# Antibody replacements against a nucleoside phosphorylase

The target was pyrimidine/purine nucleoside phosphorylase from Polynucleobacter necessarius.

Target sequence (residues named without a prefix): MPNGVRKSVGVVLSSTLRFDISTKEIMEVVDGTAFVSIKGAPEQECNAGQSWEVEKGGYFIIRAEQPLHYVCRFE

Starting Fv (heavy chain H:, light chain L:, each numbered sequentially): VH: EVQLVESGGGLVQPGGSLRLSCAASGFTLDDVQMHWVRQAPGQGLEWVAYILTAFGITSYADSVKGRFTISADTSKNTAYLQMNSLRAEDTAVYYCAREDGWMTEDGQPEIKVYWGQGTLVTVSS VL: DIQMTQSPSSLSASVGDRVTITCRASQSIYSYVAWYQQKPGKAPKLLIYSHTKLYSGVPSRFSGSRSGTDFTLTISSLQPEDFATYYCQQKYLKTQLYTFGQGTKVEIK

The two are predicted to dock like this:
Amino acid sequence: MPNGVRKSVGVVLSSTLRFDISTKEIMEVVDGTAFVSIKGAPEQECNAGQSWEVEKGGYFIIRAEQPLHYVCRFE
Amino acid sequence: EVQLVESGGGLVQPGGSLRLSCAASGFTLDDVQMHWVRQAPGQGLEWVAYILTAFGITSYADSVKGRFTISADTSKNTAYLQMNSLRAEDTAVYYCAREDGWMTEDGQPEIKVYWGQGTLVTVSS
Amino acid sequence: DIQMTQSPSSLSASVGDRVTITCRASQSIYSYVAWYQQKPGKAPKLLIYSHTKLYSGVPSRFSGSRSGTDFTLTISSLQPEDFATYYCQQKYLKTQLYTFGQGTKVEIK
Repeated sequence: MPNGVRKSVGVVLSSTLRFDISTKEIMEVVDGTAFVSIKGAPEQECNAGQSWEVEKGGYFIIRAEQPLHYVCRFE
Repeated sequence: EVQLVESGGGLVQPGGSLRLSCAASGFTLDDVQMHWVRQAPGQGLEWVAYILTAFGITSYADSVKGRFTISADTSKNTAYLQMNSLRAEDTAVYYCAREDGWMTEDGQPEIKVYWGQGTLVTVSS
Repeated sequence: DIQMTQSPSSLSASVGDRVTITCRASQSIYSYVAWYQQKPGKAPKLLIYSHTKLYSGVPSRFSGSRSGTDFTLTISSLQPEDFATYYCQQKYLKTQLYTFGQGTKVEIK
């Protein structure tokens, strides 16, 4: 079963990068703003309290203009 | 296995044009960050340009703005650097590089960087 | 606008010495710093990214640190294979620009 109850916190210091996902993840912004494109879709602005989800084997691109703090939940 | 192979370098006169290619294998150029970095003989590294292929977002060093254009053709899995109005100071080995991110199982961001072998451009009359 | 100053430009050291190389960012609080090693005739090799993170396959004698706008690469015990030129690289988020430091040539005595 996935590690859905397991949580991780992290910081994206600054980048526009593609991130490939090895385990289904739900990403929630804690502080900062993420401009997220999921698998080539149009960029979405995600502010504190907003989240996105990516399946195993998927990817997303984050553009962050400031350090971004997030919580990641695993399934 | 990820590989980047540059080609298209050579001797060109000042004011001339040249197009460099960076052929990618082991991955697709969909939604990736590609760079060109150059190094003049006996000198340090100079970043030249990048492209984020997902959005066609590009950025250029001041020294090449208006003269160089970075692009990608995902159907050919190849990135390009179009160099126009070449000057003697553009003489260098040109490297392409790819920068990727990876989210670990612990939710921590990591990066991976790949470099080509370089191709020499000589601008001389 | 944003400048990167790397020092020293060169240094000589013996095997086993601790070596420290510094890059100073001028005014940016949105810098992402990486460190590269380059040997003659070869493409650069990434050592440290995100200021302090060790790249895969890089020996643990390499470390990176940050203090304010000063970024430091440290080689805790210099080895013969560490003869090379080292570059810091900054990414400036708001302008999406990248800049390398001028380089530090490390020579083995």

All structures and outcomes described here were predicted by a model, and none was measured in an experiment.

## The heavy-chain loops and CDR-L3

The first mutant combined H:D31E, H:L52N and L:L93F, and there was reason to expect stronger binding from it. In CDR-H1, the longer H:E31 kept the aspartate's contact with I61 and added a salt bridge to R18. In CDR-H2, H:N52 hydrogen-bonded to T16, where leucine had only packed. In CDR-L3, L:F93 stayed against S15 and E65 while exchanging Q66 for S14. Better pairing of polar groups plausibly helped, though no replacement was tested alone. This mutant became the working design.

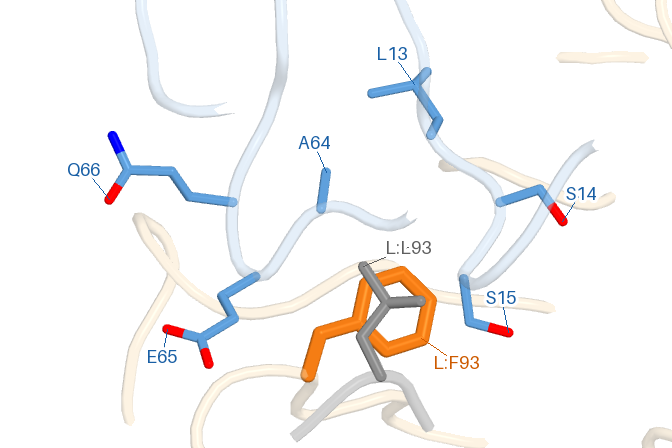
L:L93F is shown near S14, S15, E65 and Q66, with the old side chain gray, the new one orange and target residues blue. Throughout, dashed lines are the polar contacts of just the one model drawn; the text follows the consensus of the predictions, so the two can differ.

In comparison to the working design, the binder carrying H:W102L and H:M103Y in CDR-H3 showed a large loss of predicted affinity. H:W102 had only grazed L17 and R18, whereas H:M103 had paired its backbone with that of R18 and rested against L17, F19 and Y70. A rigid, hydroxyl-bearing ring may have suited that hydrophobic patch poorly, but the mutant could not be placed reliably. Neither replacement was kept.

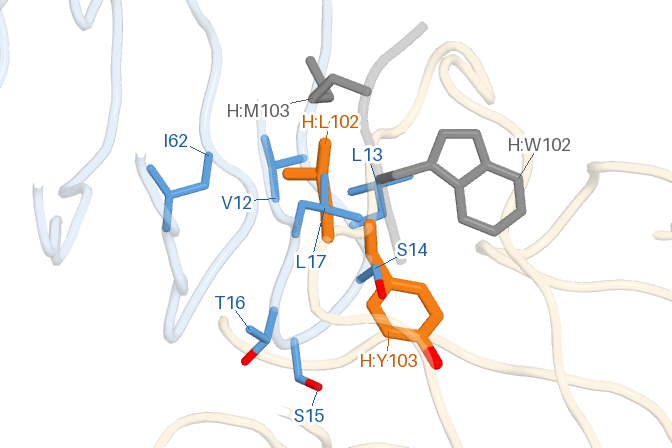
H:W102L and H:M103Y are laid onto the earlier design's pose near V12, T16 and L17.

For H:P109E with L:F93Y, the model expected binding to rise sharply. The CDR-H3 proline had touched L17; glutamate kept that contact and also packed against and hydrogen-bonded to S14, a bond that proline's side chain cannot make. L:Y93 remained on S14 and S15 but left E65. Elsewhere, H:E31 gained a hydrogen bond to Y59 and H:E99 lost its bond to S14. Both replacements were carried forward.

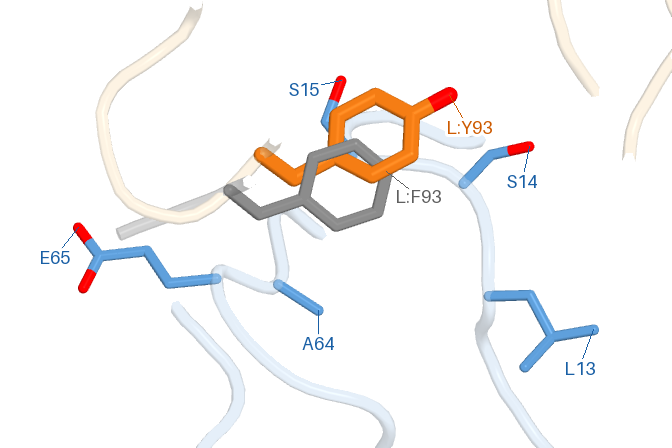
L:F93Y is shown with S14, S15 and E65.

Modelling H:F55Y, H:M103Y and L:Y32I together suggested much poorer binding, and they were dropped. H:F55 had covered F35, S37, E43 and I61 through R63, H:M103 had lain along R18 and F19, and L:Y32 had touched L13. No dependable structure emerged for the mutant. H:M103Y had now appeared in two steep predicted losses, though never by itself.

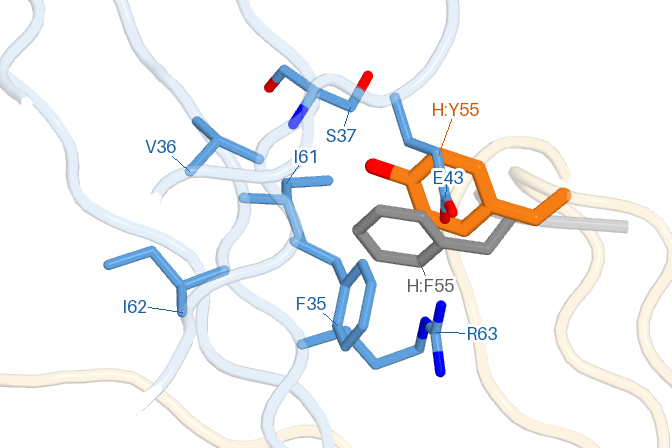
H:F55Y is laid onto the earlier design's pose beside F35, S37, E43 and I61.

Predicted binding by the L:Y93F mutant resembled that of the working design. Phenylalanine spread beyond S14 and S15 to L13, E65, Q66 and P67 without evident benefit, so tyrosine stayed. Because this reversal cost nothing, it pointed to H:P109E as the source of the earlier large gain.

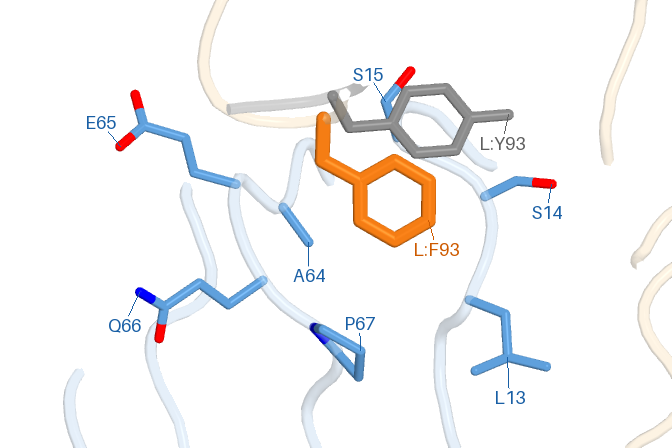
L:Y93F is shown with L13 through S15 and E65 through P67.

There was reason to expect that L:Y93L made binding neither stronger nor weaker. Leucine kept tyrosine's contacts with S14 and S15 and added E65 and Q66. This largely polar surface apparently had no particular need for an aromatic ring. The working design was unchanged.

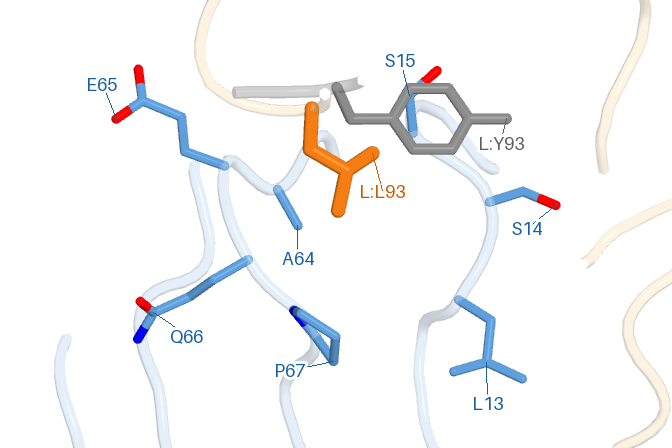
L:Y93L is shown beside S14, S15, E65 and Q66.

## CDR-L1 and the target loops

Relative to the working design, the binder carrying L:Y32R showed a gain in predicted affinity. Tyrosine had simply leaned on L13, while arginine hydrogen-bonded to the L13 backbone and lay against P67. A long, flexible donor probably suited a target loop with an accessible carbonyl. L:I29 also came against Q66, and L:Y30 and L:Y93 against E65. The replacement was kept.

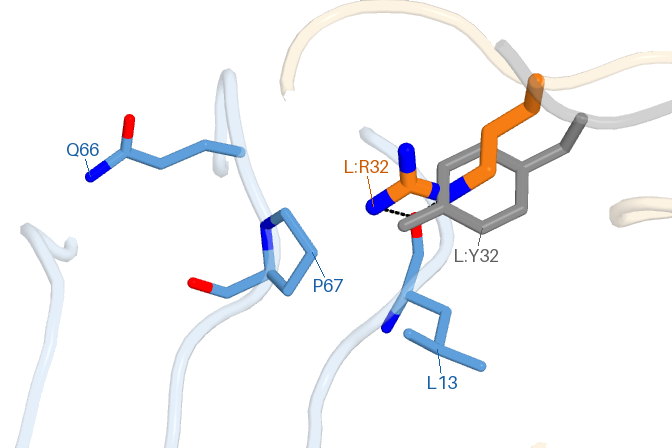
L:Y32R is shown with L13, Q66 and P67.

For H:Q33E, H:A54V and L:Y93H, the model expected binding to fall. H:E33 touched T16 as glutamine had, and H:V54 settled on I61, which alanine had scarcely reached. L:H93 retained S15 but gave up S14 and E65. The recent L:I29 and L:Y30 contacts disappeared too, along with a salt bridge from L:K94 to E65. A looser light-chain hold on that loop was a possible cause, and the set was discarded.

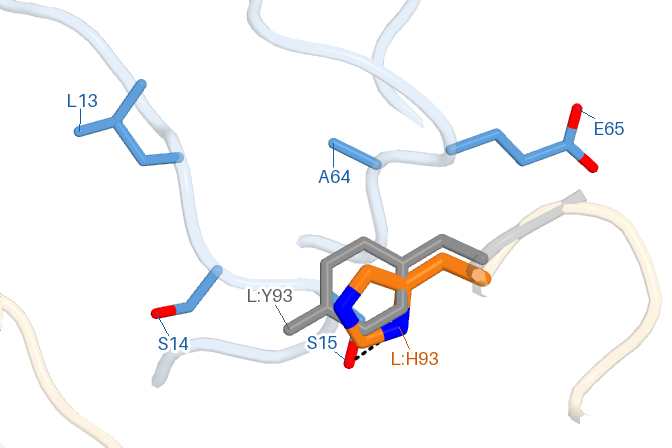
L:Y93H is shown near S14, S15 and E65.

## CDR-H2, CDR-H3 and CDR-L3

Modelling H:F55Q with H:E109Q suggested far poorer binding and gave no trustworthy pose. The first replacement removed the ring lying across F35, S37 and I61. The second neutralized a carboxylate that had hydrogen-bonded to the backbone of L13 and S14 and to the S14 side chain. Either loss could have mattered, and both original residues stayed.

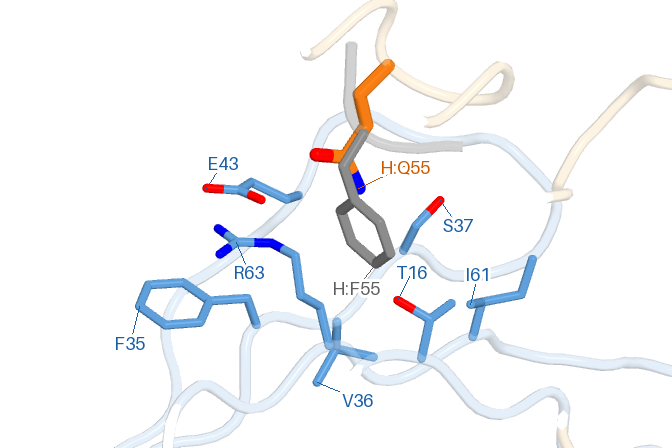
H:F55Q is laid onto the earlier design's pose near F35, S37, I61 and R63.

Predicted binding by the mutant with H:Y50R and H:F55L trailed far behind that of the working design. H:Y50 had only brushed T16, while H:F55 had made broad contact with the target's strands. Leucine may have covered too little of that surface, or the added charge may have been disruptive; without a reliable complex, neither idea could be checked. The pair was set aside.

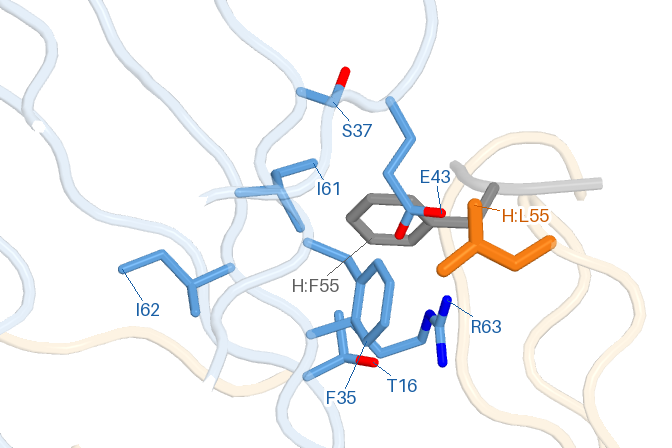
H:F55L is shown with F35, S37, E43 and I61.

When L:Y93F was tried again, now alongside L:R32, there was reason to expect no real change in binding. Both rings rested on S14, S15 and E65, so the hydroxyl again seemed dispensable. Tyrosine remained.

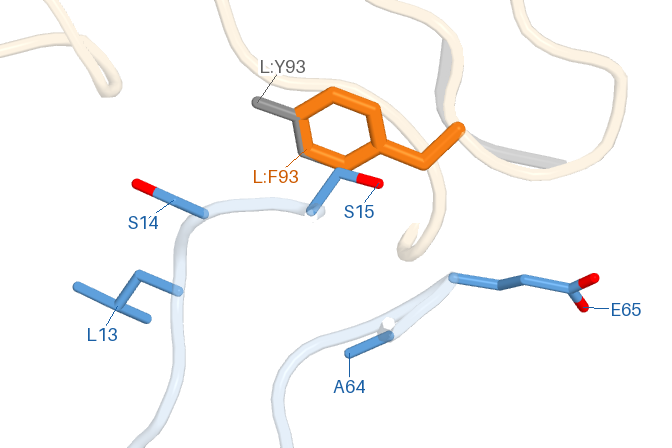
L:Y93F is shown beside S14, S15 and E65.

Compared with the working design, the binder carrying H:F55W showed a loss of predicted affinity. Tryptophan stayed on S37, E43, I61 and R63 and added a hydrogen bond to E43, but it lost F35 and I62. The larger ring probably fitted this patch less well, and the new bond did not compensate. Phenylalanine was retained.

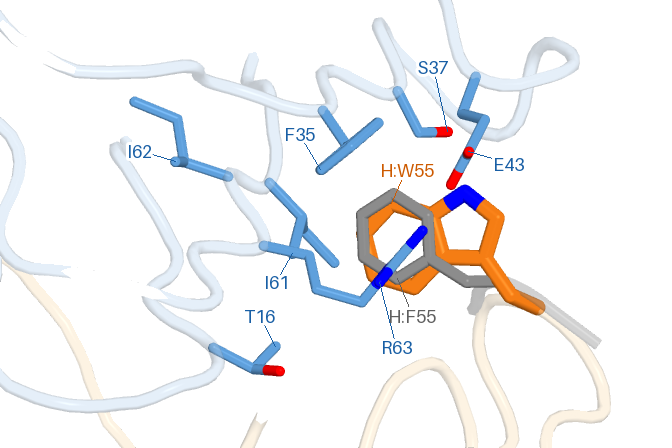
H:F55W is shown among F35, S37, E43, I61 and I62.

For H:L29M, H:N52T and H:G101F, the model expected binding to fall steeply. H:L29 had made no lasting contact, H:N52 had hydrogen-bonded to T16, and H:G101 had paired backbone to backbone with R18. A bulky ring might have obstructed that close approach, and threonine might have missed T16, but the mutant's placement was too uncertain to tell. None was adopted.

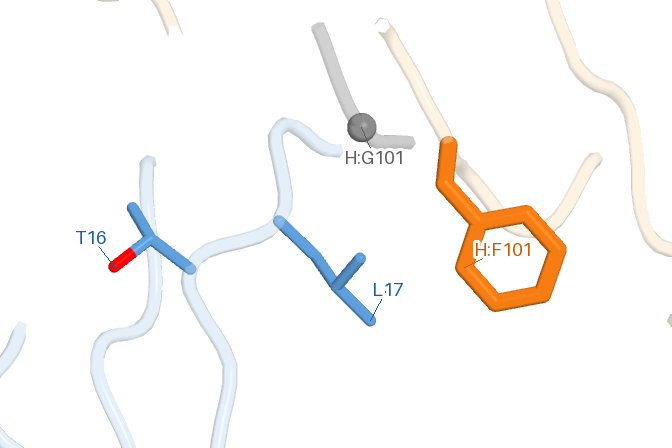
H:G101F is shown next to T16 and L17.

Modelling H:E109D with L:Y93F suggested much poorer binding, with no settled pose, and the pair was dropped. L:Y93F alone had been neutral in this same design, which implicated the aspartate. H:E109 had lain against V12, L13, S14 and L17 while hydrogen-bonding into the loop. Aspartate kept the charge but, being a methylene shorter, probably could not reach the same partners.

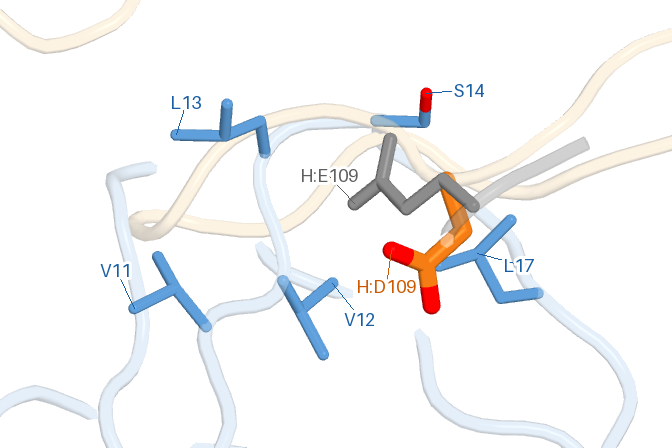
H:E109D is laid onto the earlier design's pose near V12, L13, S14 and L17.

## The light-chain loops and CDR-H1

Predicted binding by the mutant with L:Y55Q and L:Y93N surpassed that of the working design. In CDR-L2, neither L:Y55 nor L:Q55 made persistent contact with the target. Where L:Y93 had only packed, L:N93 hydrogen-bonded through its side chain to the backbone of S15 and A64, and through its own backbone to S14 and R63. A small amide linking these two target segments seemed the likelier cause, although it was not isolated. H:E109 also traded its bonds to S14 for one to S15, and H:F55 left I62. Both replacements were carried forward.

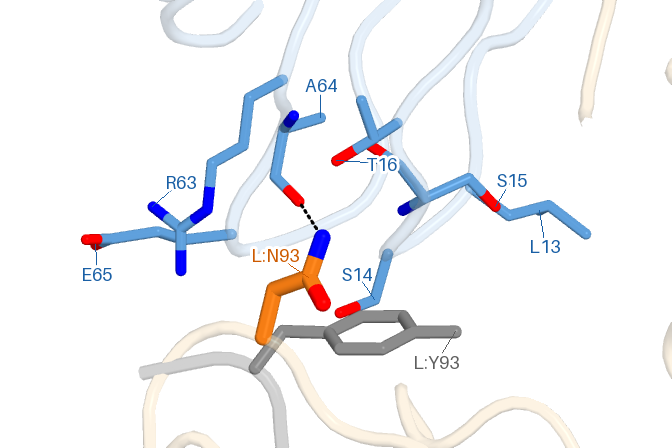
L:Y93N is shown with S14, S15, R63 and A64.

There was reason to expect that H:Q33M and L:Y30M together made binding much weaker. H:M33 touched T16 just as glutamine had, but L:M30 lost the tyrosine's hold on Q66 and P67. Hydrogen bonds from L:R32 to S14 and S15, and from H:E109 to S15, also vanished. Aromatic rings often stack well on proline, so L:Y30 may have steadied this whole region, though H:Q33M could have contributed. Neither was kept.

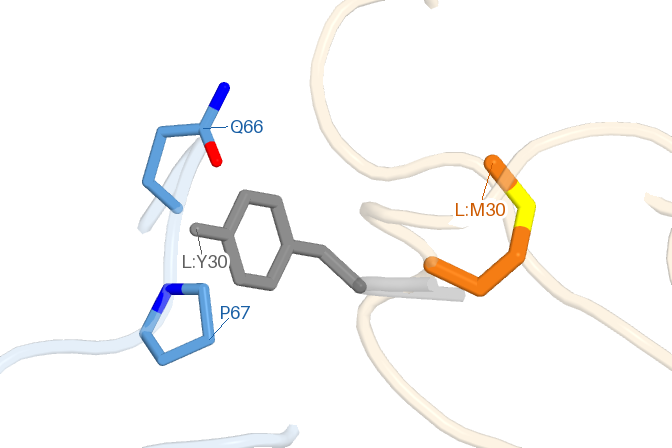
L:Y30M is shown beside Q66 and P67.

## The heavy chain along the R18 strand

Against the working design, the binder carrying H:E31L and H:M103F showed a loss of predicted affinity. Leucine gave up the glutamate's hydrogen bond to Y59 and its packing against Y59 and I61. H:F103 preserved the methionine's contacts with R18, F19 and Y70 and added V12 and L17. However, the binder shifted on the target, losing the bonds from H:E109 to S15 and from L:R32 to the S14 backbone. Extra hydrophobic contact apparently did not repay the lost polar pairing, and the mutant was not retained.

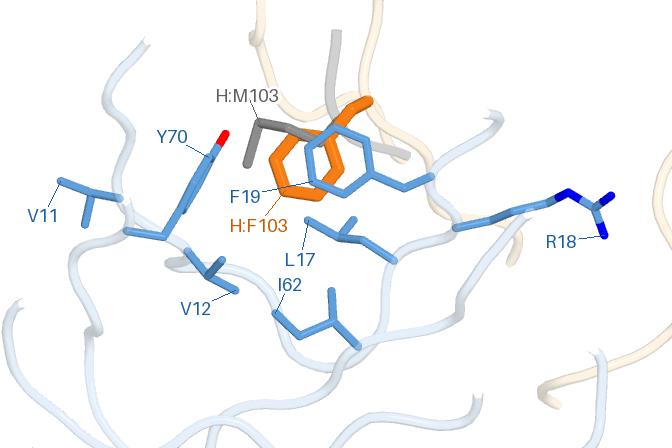
H:M103F is shown among V12, L17, R18, F19 and Y70.

For H:W102F with H:E109W, the model expected binding to fall sharply. H:W102 had lain against R18, and H:E109 had hydrogen-bonded to S15 and the L13 backbone. The mutant had no convincing pose, and the replacements were not separated, but an indole could hardly have reproduced the carboxylate's bonds. The working design stayed as it was.

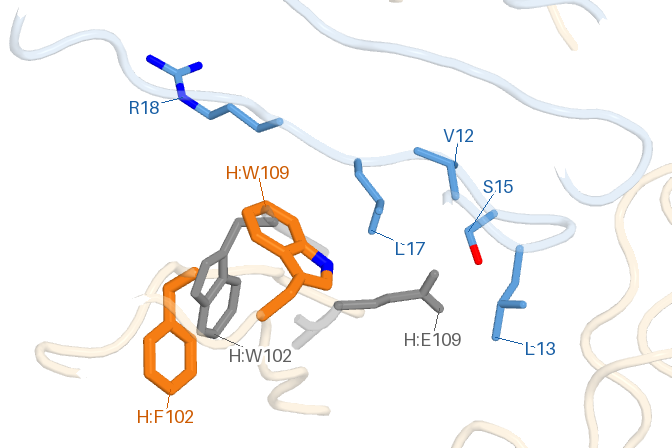
H:E109W and H:W102F are laid onto the earlier design's pose near L13, S15, L17 and R18.

## The whole interface

The best design carried H:D31E, H:L52N, H:P109E, L:Y32R, L:Y55Q and L:L93N relative to the start. Its predicted binding was far stronger, and its interface was modelled with confidence.

Final sequence: VH: EVQLVESGGGLVQPGGSLRLSCAASGFTLDEVQMHWVRQAPGQGLEWVAYINTAFGITSYADSVKGRFTISADTSKNTAYLQMNSLRAEDTAVYYCAREDGWMTEDGQEEIKVYWGQGTLVTVSS VL: DIQMTQSPSSLSASVGDRVTITCRASQSIYSRVAWYQQKPGKAPKLLIYSHTKLQSGVPSRFSGSRSGTDFTLTISSLQPEDFATYYCQQKYNKTQLYTFGQGTKVEIK

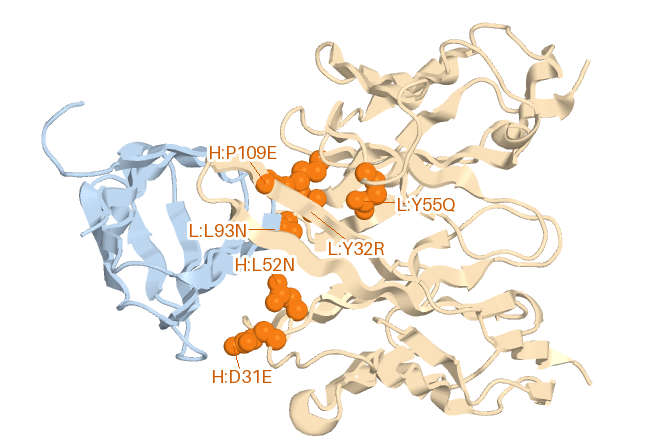
The final complex is shown with the target pale blue, the binder pale orange and the side chains that differ from the start as orange spheres.

The predictions favored hydrogen-bonding side chains of suitable reach around target L13 through S15. The clearest cases were glutamate at H:109 and arginine at L:32. At L:93, leucine, phenylalanine and tyrosine were about equivalent, while asparagine, introduced with L:Y55Q, was preferred and bonded to the target backbone.

Along the target's strands, the predictions favored phenylalanine at H:55 over tryptophan. Evidence from combined replacements also supported H:E31 near Y59, H:N52 at T16, H:G101 and H:M103 along the R18 backbone, and L:Y30 on the loop at Q66 and P67.

They argued most directly against shortening H:E109 or enlarging H:F55. Every other mutant that replaced either residue also lost predicted affinity, as did those that put a ring at H:101 or H:103, though always in company with other changes. Added packing alone was no reliable guide to better predicted binding.